The site on this DUF3299 domain-containing protein from Psychromonas posed a problem of mixed chemistry. Its helices and loops set aromatic, aliphatic and proline side chains among acidic and basic ones, so a binder had to cover greasy surface without leaving nearby charges buried and unpaired.

Target: MKPLFLLCLSLCFASTLQAAEPIKISWQDLRGKIAPYEDPFIDLSNDQLYHLSISARITELQKKAPEKVTPEMLDAAESAKAALIAEKLDIDYLLAQRLILMEKRQQAAVATNPTLADKQIEMPGYMLAIEFDGELVSEFLLVPVVGACSHKPVPPANQIVFVKTKTPVKAGSPYMPIVVTGQLRLKPQAKDLYLVDGSKRIEMAYSIEDATIEPF

Starting design, a 63-residue minibinder with three helices: MKEKRKMTREDLDKAVDELKEAQRKGDYDRLRYLTSKYLDEFASEDELDQNYGMFLFAVGLFF

Structure prediction before any mutation:
């Protein structure tokens, strides 16, 4: 009798200890590391960036829709280039570096943090319901800002979390922040988000399993 | 509902300065906040608008 009672009690305590306090994480913690890279644009003045943007945008317009390019636009591009050259900036180098930087930003958008894999975590965000079962939600996207994916840009894949709740919950206001607690998975996947004006395919790099939801 | 307004050069300079500061600190929460704020506040009525076009160019560089 006593050995079996002690065994049952030990199992209950072991289960409780394995579900120890969750690690509190932020959206920043979900960004994986990428190789260091130089940013030649961060130290440019606003005037230098302004002239560079004029040169790049008019050059692109001339390629895509030359019939829309006016003489005034060509004069503006020439003046912007002259200003950059007078400051000894290499325009071709900067435009090539812009492409490399955009590739680095894309790598940063999908990079995950492997140290968090399979951990019990707690993090804040906003619920973006993707389907309902009556008034209940059991699966949703957790996003860092209200209006993400609809009237605001789609966040990077490592800044969207697919959440599966432990039990179905009532959807609250989409404008109220929530706290999600559960087991974090590194799980690249895509879900269709159906909007009034069509659908978007949303990519995410994480899921939270067996989640519980609390008001923030 | 509040109508969006046209981005002036002063608005642009302030926005770009704030984006640069957030990028230097690696403060991606701040970058998202600032991007959302400015997209809510300013119109994109003319794709050839130099100030708004430069703002979008800067977002592509820093975010």

All structures, and every verdict on whether binding rose, fell or held, came from computation rather than measurement. Each step altered the parent, meaning the best design up to that point.

## Step 1: Positions 32, 39, 48 and 57

Introducing Arg32→Glu, Leu39→Tyr, Leu48→Tyr and Phe57→Val gave much looser predicted binding. Glu32 turned a like-charge encounter with target Arg31 into a salt bridge, and Tyr39 added target Lys152 to its packing. However, Tyr48 lost target Met73, Val57 abandoned target Leu52, Ser53, Ala56 and Arg98, and the binder shifted. Lost packing may have outweighed the better charge pairing.

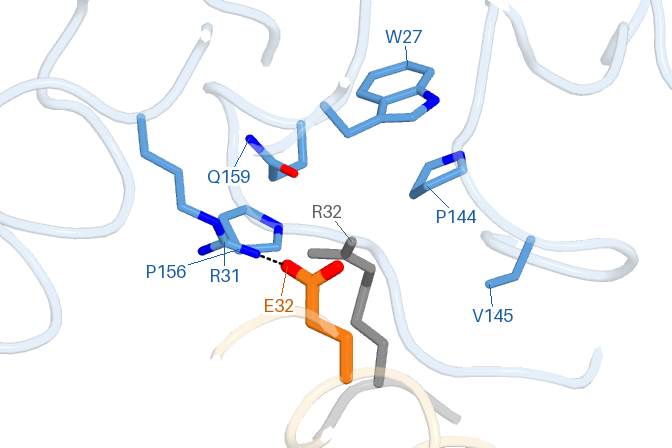
Arg32→Glu near target Arg31 and Gln159, with the old side chain gray, the new one orange and target residues blue. In every panel, a dashed line is a polar contact in that particular model; the text follows the consensus of the predictions, so the two can differ.

## Step 2: Positions 57 and 62

Together, Phe57→His and Phe62→Ala pushed modelled binding sharply downward. His57 only grazed target Arg98, while Ala62 gave up target Phe41, Ile42 and Leu49. The binder moved again, suggesting that one or both phenylalanines anchored its third helix.

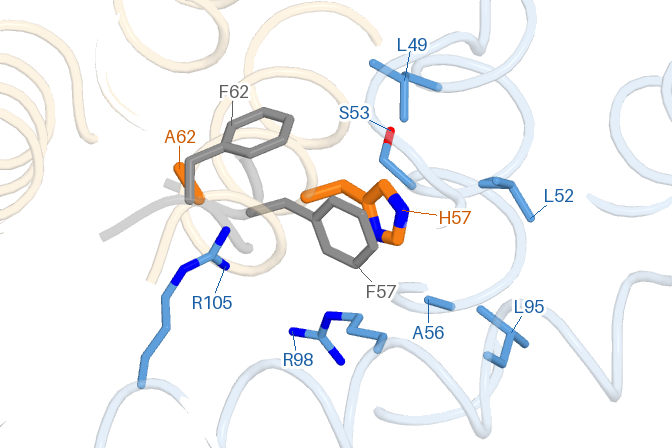
Phe57→His and Phe62→Ala with target Leu49, Leu52 and Arg98.

## Step 3: Positions 23, 24, 50 and 53

With Gln23→Thr, Arg24→Lys, Gln50→Asp and Gly53→Ala, the design ranked alongside the parent in predicted binding and was set aside. Lys24 lost arginine's salt bridge to target Asp43 and its hydrogen bond to the target's Ile42 backbone. Asp50 exchanged packing on target Ile54 for a salt bridge to target Arg57, which Ala53 also touched. Gains and losses possibly cancelled.

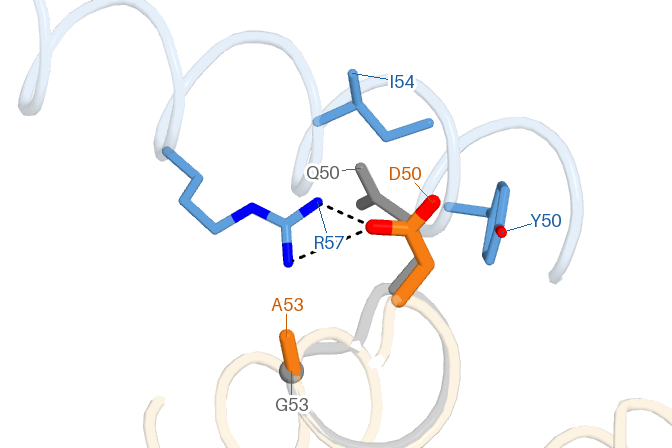
Gln50→Asp and Gly53→Ala beside target Tyr50, Ile54 and Arg57.

## Step 4: Positions 13, 17, 50 and 51

Relative to the parent, Asp13→Glu, Asp17→Glu, Gln50→Asp and Asn51→Phe were expected to bind far worse. Both lengthened acids lost their hydrogen bonds to target Asn46, and Glu13 approached the similarly charged target Asp47. Phe51 met target Tyr50 as Asp50 left it. Disruption along the binder's first helix was a plausible cause.

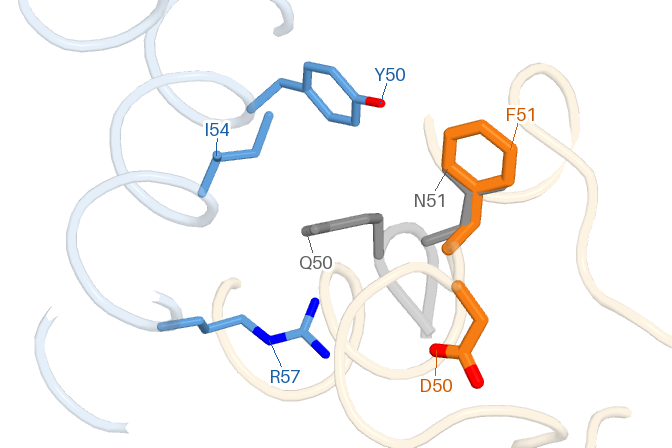
Gln50→Asp and Asn51→Phe with target Tyr50, Ile54 and Arg57.

## Step 5: Positions 20, 49, 50 and 54

Carrying Lys20→Trp, Asp49→Glu, Gln50→Met and Met54→Phe, the binder was predicted to attach much less firmly. Trp20 lay against target Phe41 and Ile42 but lacked lysine's hydrogen bonds to the target's Leu44 backbone and Asn46, perhaps the costliest loss. Met50 also let go of target Tyr50, whereas Phe54 kept methionine's partners.

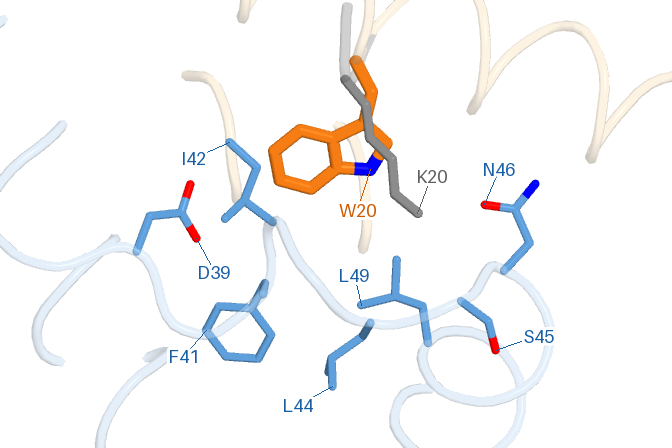
Lys20→Trp among target Phe41, Ile42, Leu44 and Asn46.

## Step 6: Positions 17 and 57

When Asp17→Met and Phe57→Met went in, computed binding became far looser. Asp17 had hydrogen-bonded to target Asn46, and Phe57 had nestled by target Leu52 and Arg98. The variant could not be placed reliably, so its contacts offered no explanation.

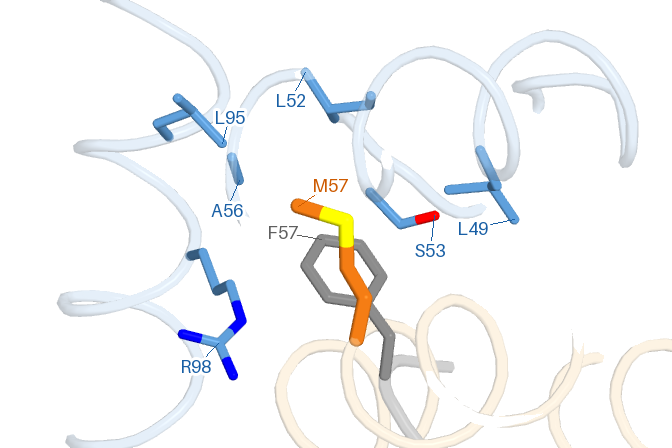
Phe57→Met with target Leu52, Ser53, Ala56 and Arg98.

## Step 7: Position 50

Gln50→Phe moved predicted binding essentially nowhere and was not kept. The ring retained target Tyr50 and Ile54 and reached target Ala76. Elsewhere, binder Asp13 lost its hydrogen bond to target Asn46 and binder Phe62 left target Phe41, possibly offsetting that gain.

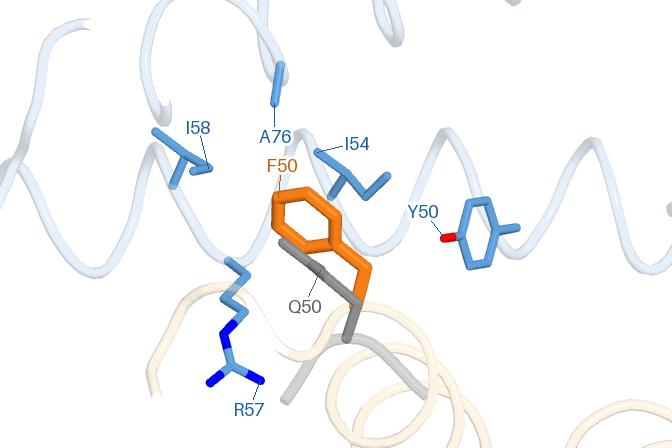
Gln50→Phe beside target Tyr50, Ile54 and Ala76.

## Step 8: Positions 50 and 63

With Gln50→Asp and Phe63→Leu, modelled binding stood level with that of the parent, which was retained. Asp50 surrendered target Tyr50 and Ile54 and merely brushed target Arg57, so glutamine's packing appeared dispensable. Binder position 63 hardly engaged the target with either side chain.

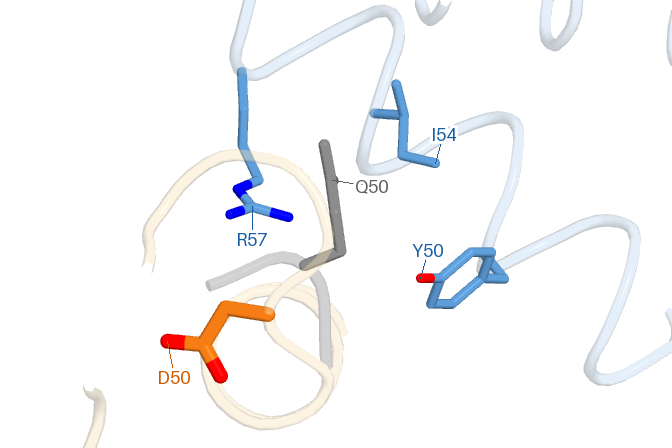
Gln50→Asp near target Tyr50, Ile54 and Arg57.

## Step 9: Position 32

Compared with the parent, Arg32→Tyr was predicted to bind better, and this variant became the new parent. Arginine had touched target Pro144 and hydrogen-bonded to target Gln159, but sat near the positive target Arg31. Tyrosine instead settled against the target's Val145, Pro153 and Pro155 and hydrogen-bonded to the Pro153 backbone. Aromatic rings pack well on prolines, so better fit and relieved repulsion may both have helped.

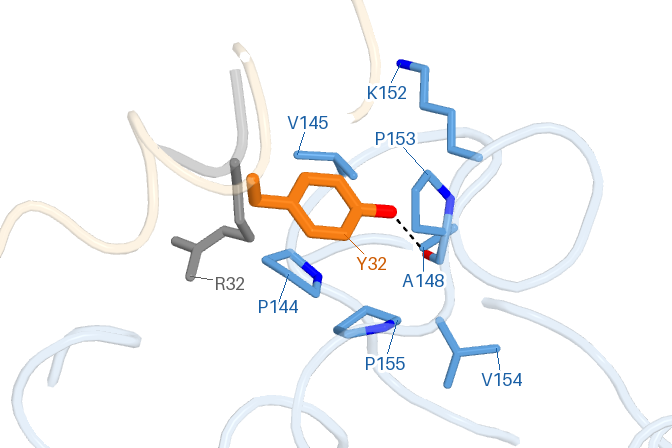
Arg32→Tyr among target Val145, Pro153 and Pro155.

## Step 10: Position 24

Bearing Arg24→Glu, the binder was expected to hold less firmly. Glutamate still touched target Ile42 but lost the hydrogen bond to its backbone and the salt bridge to target Asp43. An acid can replace neither interaction, which probably explained the decline.

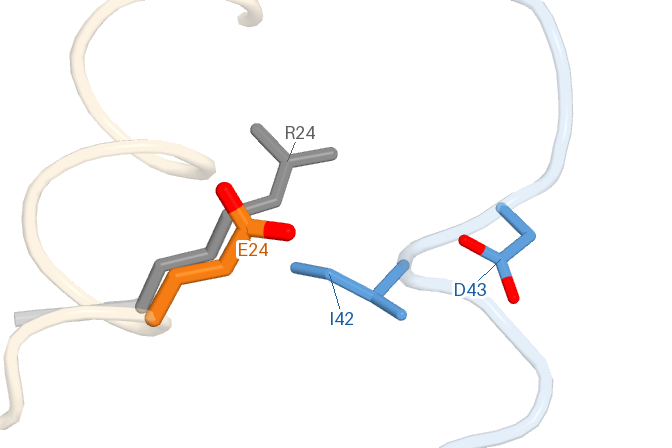
Arg24→Glu beside target Ile42 and Asp43.

## Step 11: Positions 23 and 28

Introducing Gln23→Lys and Tyr28→Glu tightened predicted binding, and both were carried forward. Lys23 kept target Ile42 and gained a salt bridge to target Asp39, while Glu28 kept target Arg31 and paired with target Arg105. Adding complementary charge while preserving this packing seemed useful, though neither substitution was tested alone.

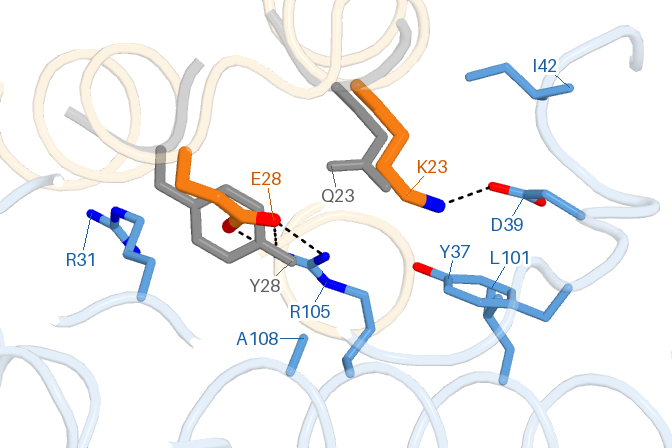
Gln23→Lys and Tyr28→Glu with target Arg31, Asp39, Ile42 and Arg105.

## Step 12: Position 47

Glu47→Leu left computed binding basically where it was and was not adopted. Leucine preserved the backbone hydrogen bond with target Arg57 and traded a salt bridge to target Lys68 for packing against target Met73, apparently an even exchange.

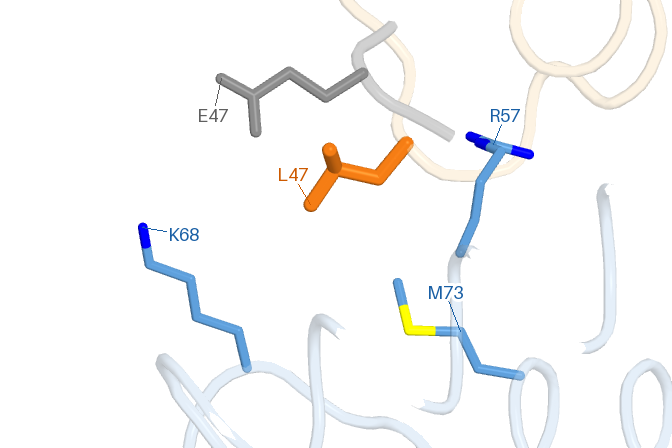
Glu47→Leu near target Arg57, Lys68 and Met73.

## Step 13: Positions 12, 17, 33 and 50

With Leu12→Ala, Asp17→Asn, Tyr33→Glu and Gln50→Phe, the design ranked above the parent in predicted binding and replaced it. Ala12 lost target Tyr50, Asn17 maintained the hydrogen bond to target Asn46, and position 33 remained without a lasting partner. Phe50 gave up a hydrogen bond to target Tyr50 but extended its packing to target Ala76. Since that substitution alone had been neutral in an earlier parent, the source of the gain stayed unclear.

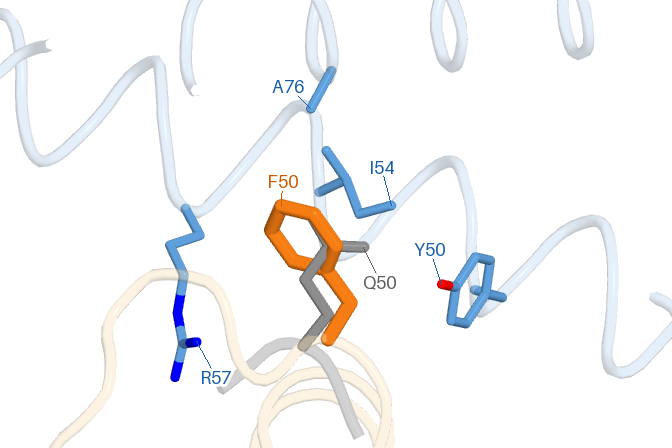
Gln50→Phe with target Tyr50, Ile54, Arg57 and Ala76.

## Step 14: Positions 48 and 50

Against the parent, Leu48→Ser and Phe50→Asp were modelled to bind about equally and were left behind. Ser48 relinquished packing on target Glu72 and Met73. Asp50 lost target Ala76 but took over the salt bridge to target Arg57 from binder Glu47, suggesting a region tolerant of different chemistries.

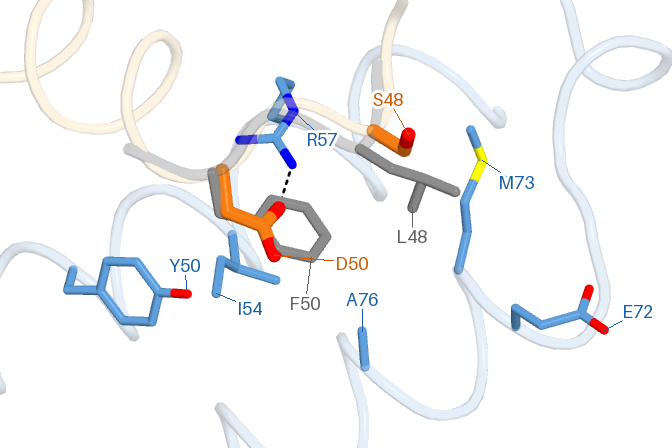
Phe50→Asp and Leu48→Ser near target Arg57, Glu72 and Met73.

## Step 15: Position 32

Carrying Tyr32→Met, the binder was predicted to attach far less firmly. Methionine touched target Pro144 and Gln159, forfeiting tyrosine's packing on target Val145, Pro153 and Pro155 and its hydrogen bond. Binder Lys23 also lost its salt bridge. Hydrophobicity alone seemed insufficient at position 32.

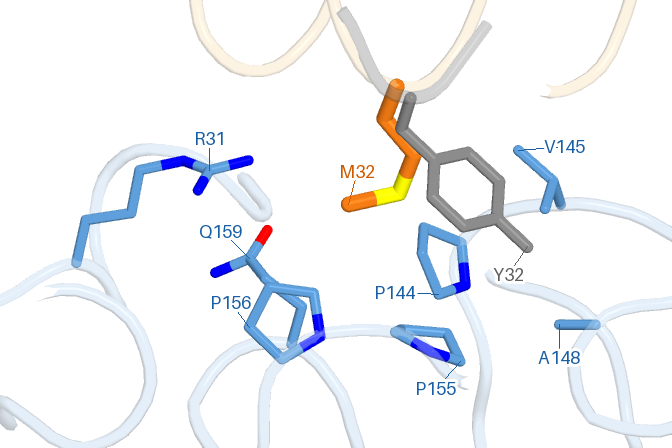
Tyr32→Met among target Pro144, Val145, Pro155 and Gln159.

## Step 16: Positions 20, 57, 60 and 61

Lys20→Glu, Phe57→Val, Gly60→Ala and Leu61→Val drove expected binding steeply downward. Glu20 lost lysine's hydrogen bonds, Val57 retained only target Ser53, and Val61 only target Phe41. A new backbone hydrogen bond between Ala60 and target Arg105 apparently could not make up for those losses.

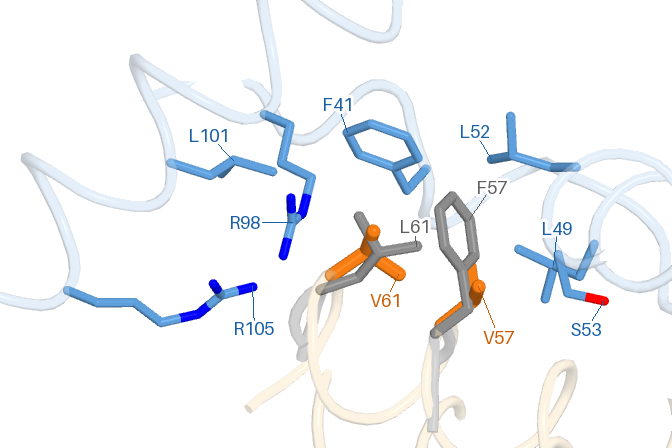
Leu61→Val and Phe57→Val with target Phe41, Ser53, Arg98 and Leu101.

## Step 17: Positions 17, 36, 50 and 53

With Asn17→Thr, Ser36→Met, Phe50→Tyr and Gly53→His, predicted binding fell far below the parent's. Local contacts did not explain this: positions 17 and 50 kept their partners, while Met36 gained target Lys152 and His53 leaned on target Arg57. Added bulk may have disturbed the wider fit, since binder Asp13, Lys23 and Tyr32 all lost polar interactions.

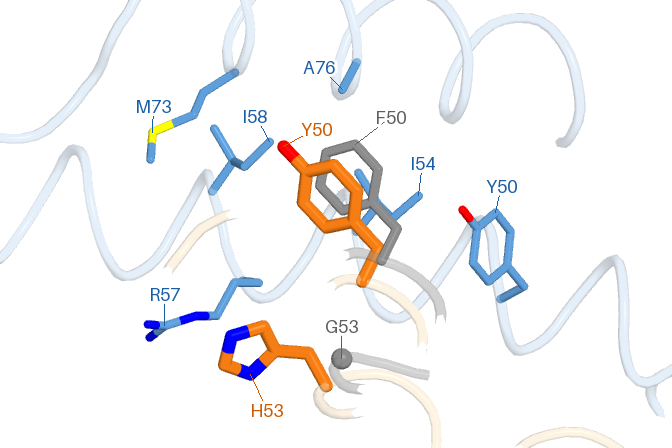
Phe50→Tyr and Gly53→His beside target Tyr50, Ile54 and Arg57.

## Step 18: Positions 54 and 63

Relative to the parent, Met54→Ser and Phe63→Glu were predicted to bind worse. Ser54 replaced packing on target Asn46 and Tyr50 with contact to target Leu49 and a hydrogen bond to the target's Tyr50 backbone. Glu63 moved its backbone hydrogen bond from target Arg105 to Arg98. Binder Tyr32 also slipped off target Val145 and Pro153, so the cost may have been partly indirect.

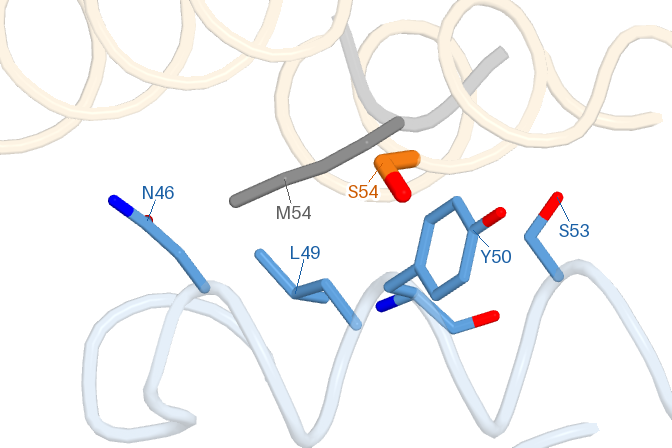
Met54→Ser among target Asn46, Leu49, Tyr50 and Ser53.

## The resulting design

The design from step 13 was best overall, with a confidently modelled interface and far better predicted binding than the start. It carried Leu12→Ala, Asp17→Asn, Gln23→Lys, Tyr28→Glu, Arg32→Tyr, Tyr33→Glu and Gln50→Phe.

Final sequence: MKEKRKMTREDADKAVNELKEAKRKGDEDRLYELTSKYLDEFASEDELDFNYGMFLFAVGLFF

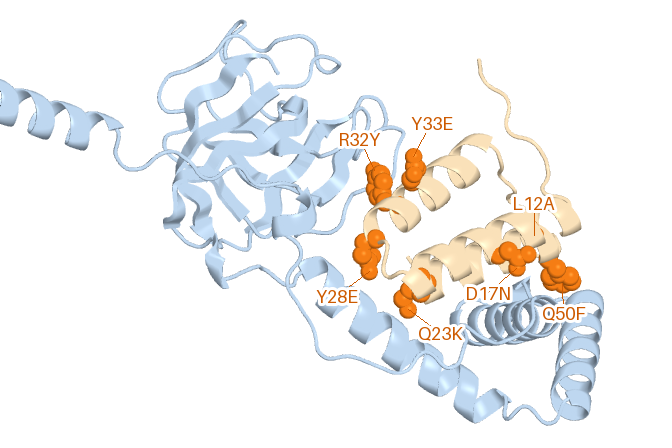
The final complex, with the target pale blue, the binder pale orange and side chains that differ from the start as orange spheres.

The predictions most clearly favored tyrosine at binder position 32, against the target's proline-rich loop, where arginine and methionine did less well. Along the first helix, they favored hydrogen-bonding side chains near target Asn46, including binder Asn17 and Lys20, and basic ones at 23 and 24 facing target Asp39 and Asp43. Binder Lys23 earned its place only jointly with Glu28.

On the third helix, they favored keeping the large hydrophobic Phe57, Leu61 and Phe62, although that evidence came from combined substitutions. Binder positions 47 and 50 accepted either acidic or nonpolar side chains. The changes they discouraged were an acid at 24, loss of the ring at 32, and combinations that replaced Lys20 or shrank the third helix's hydrophobic anchors.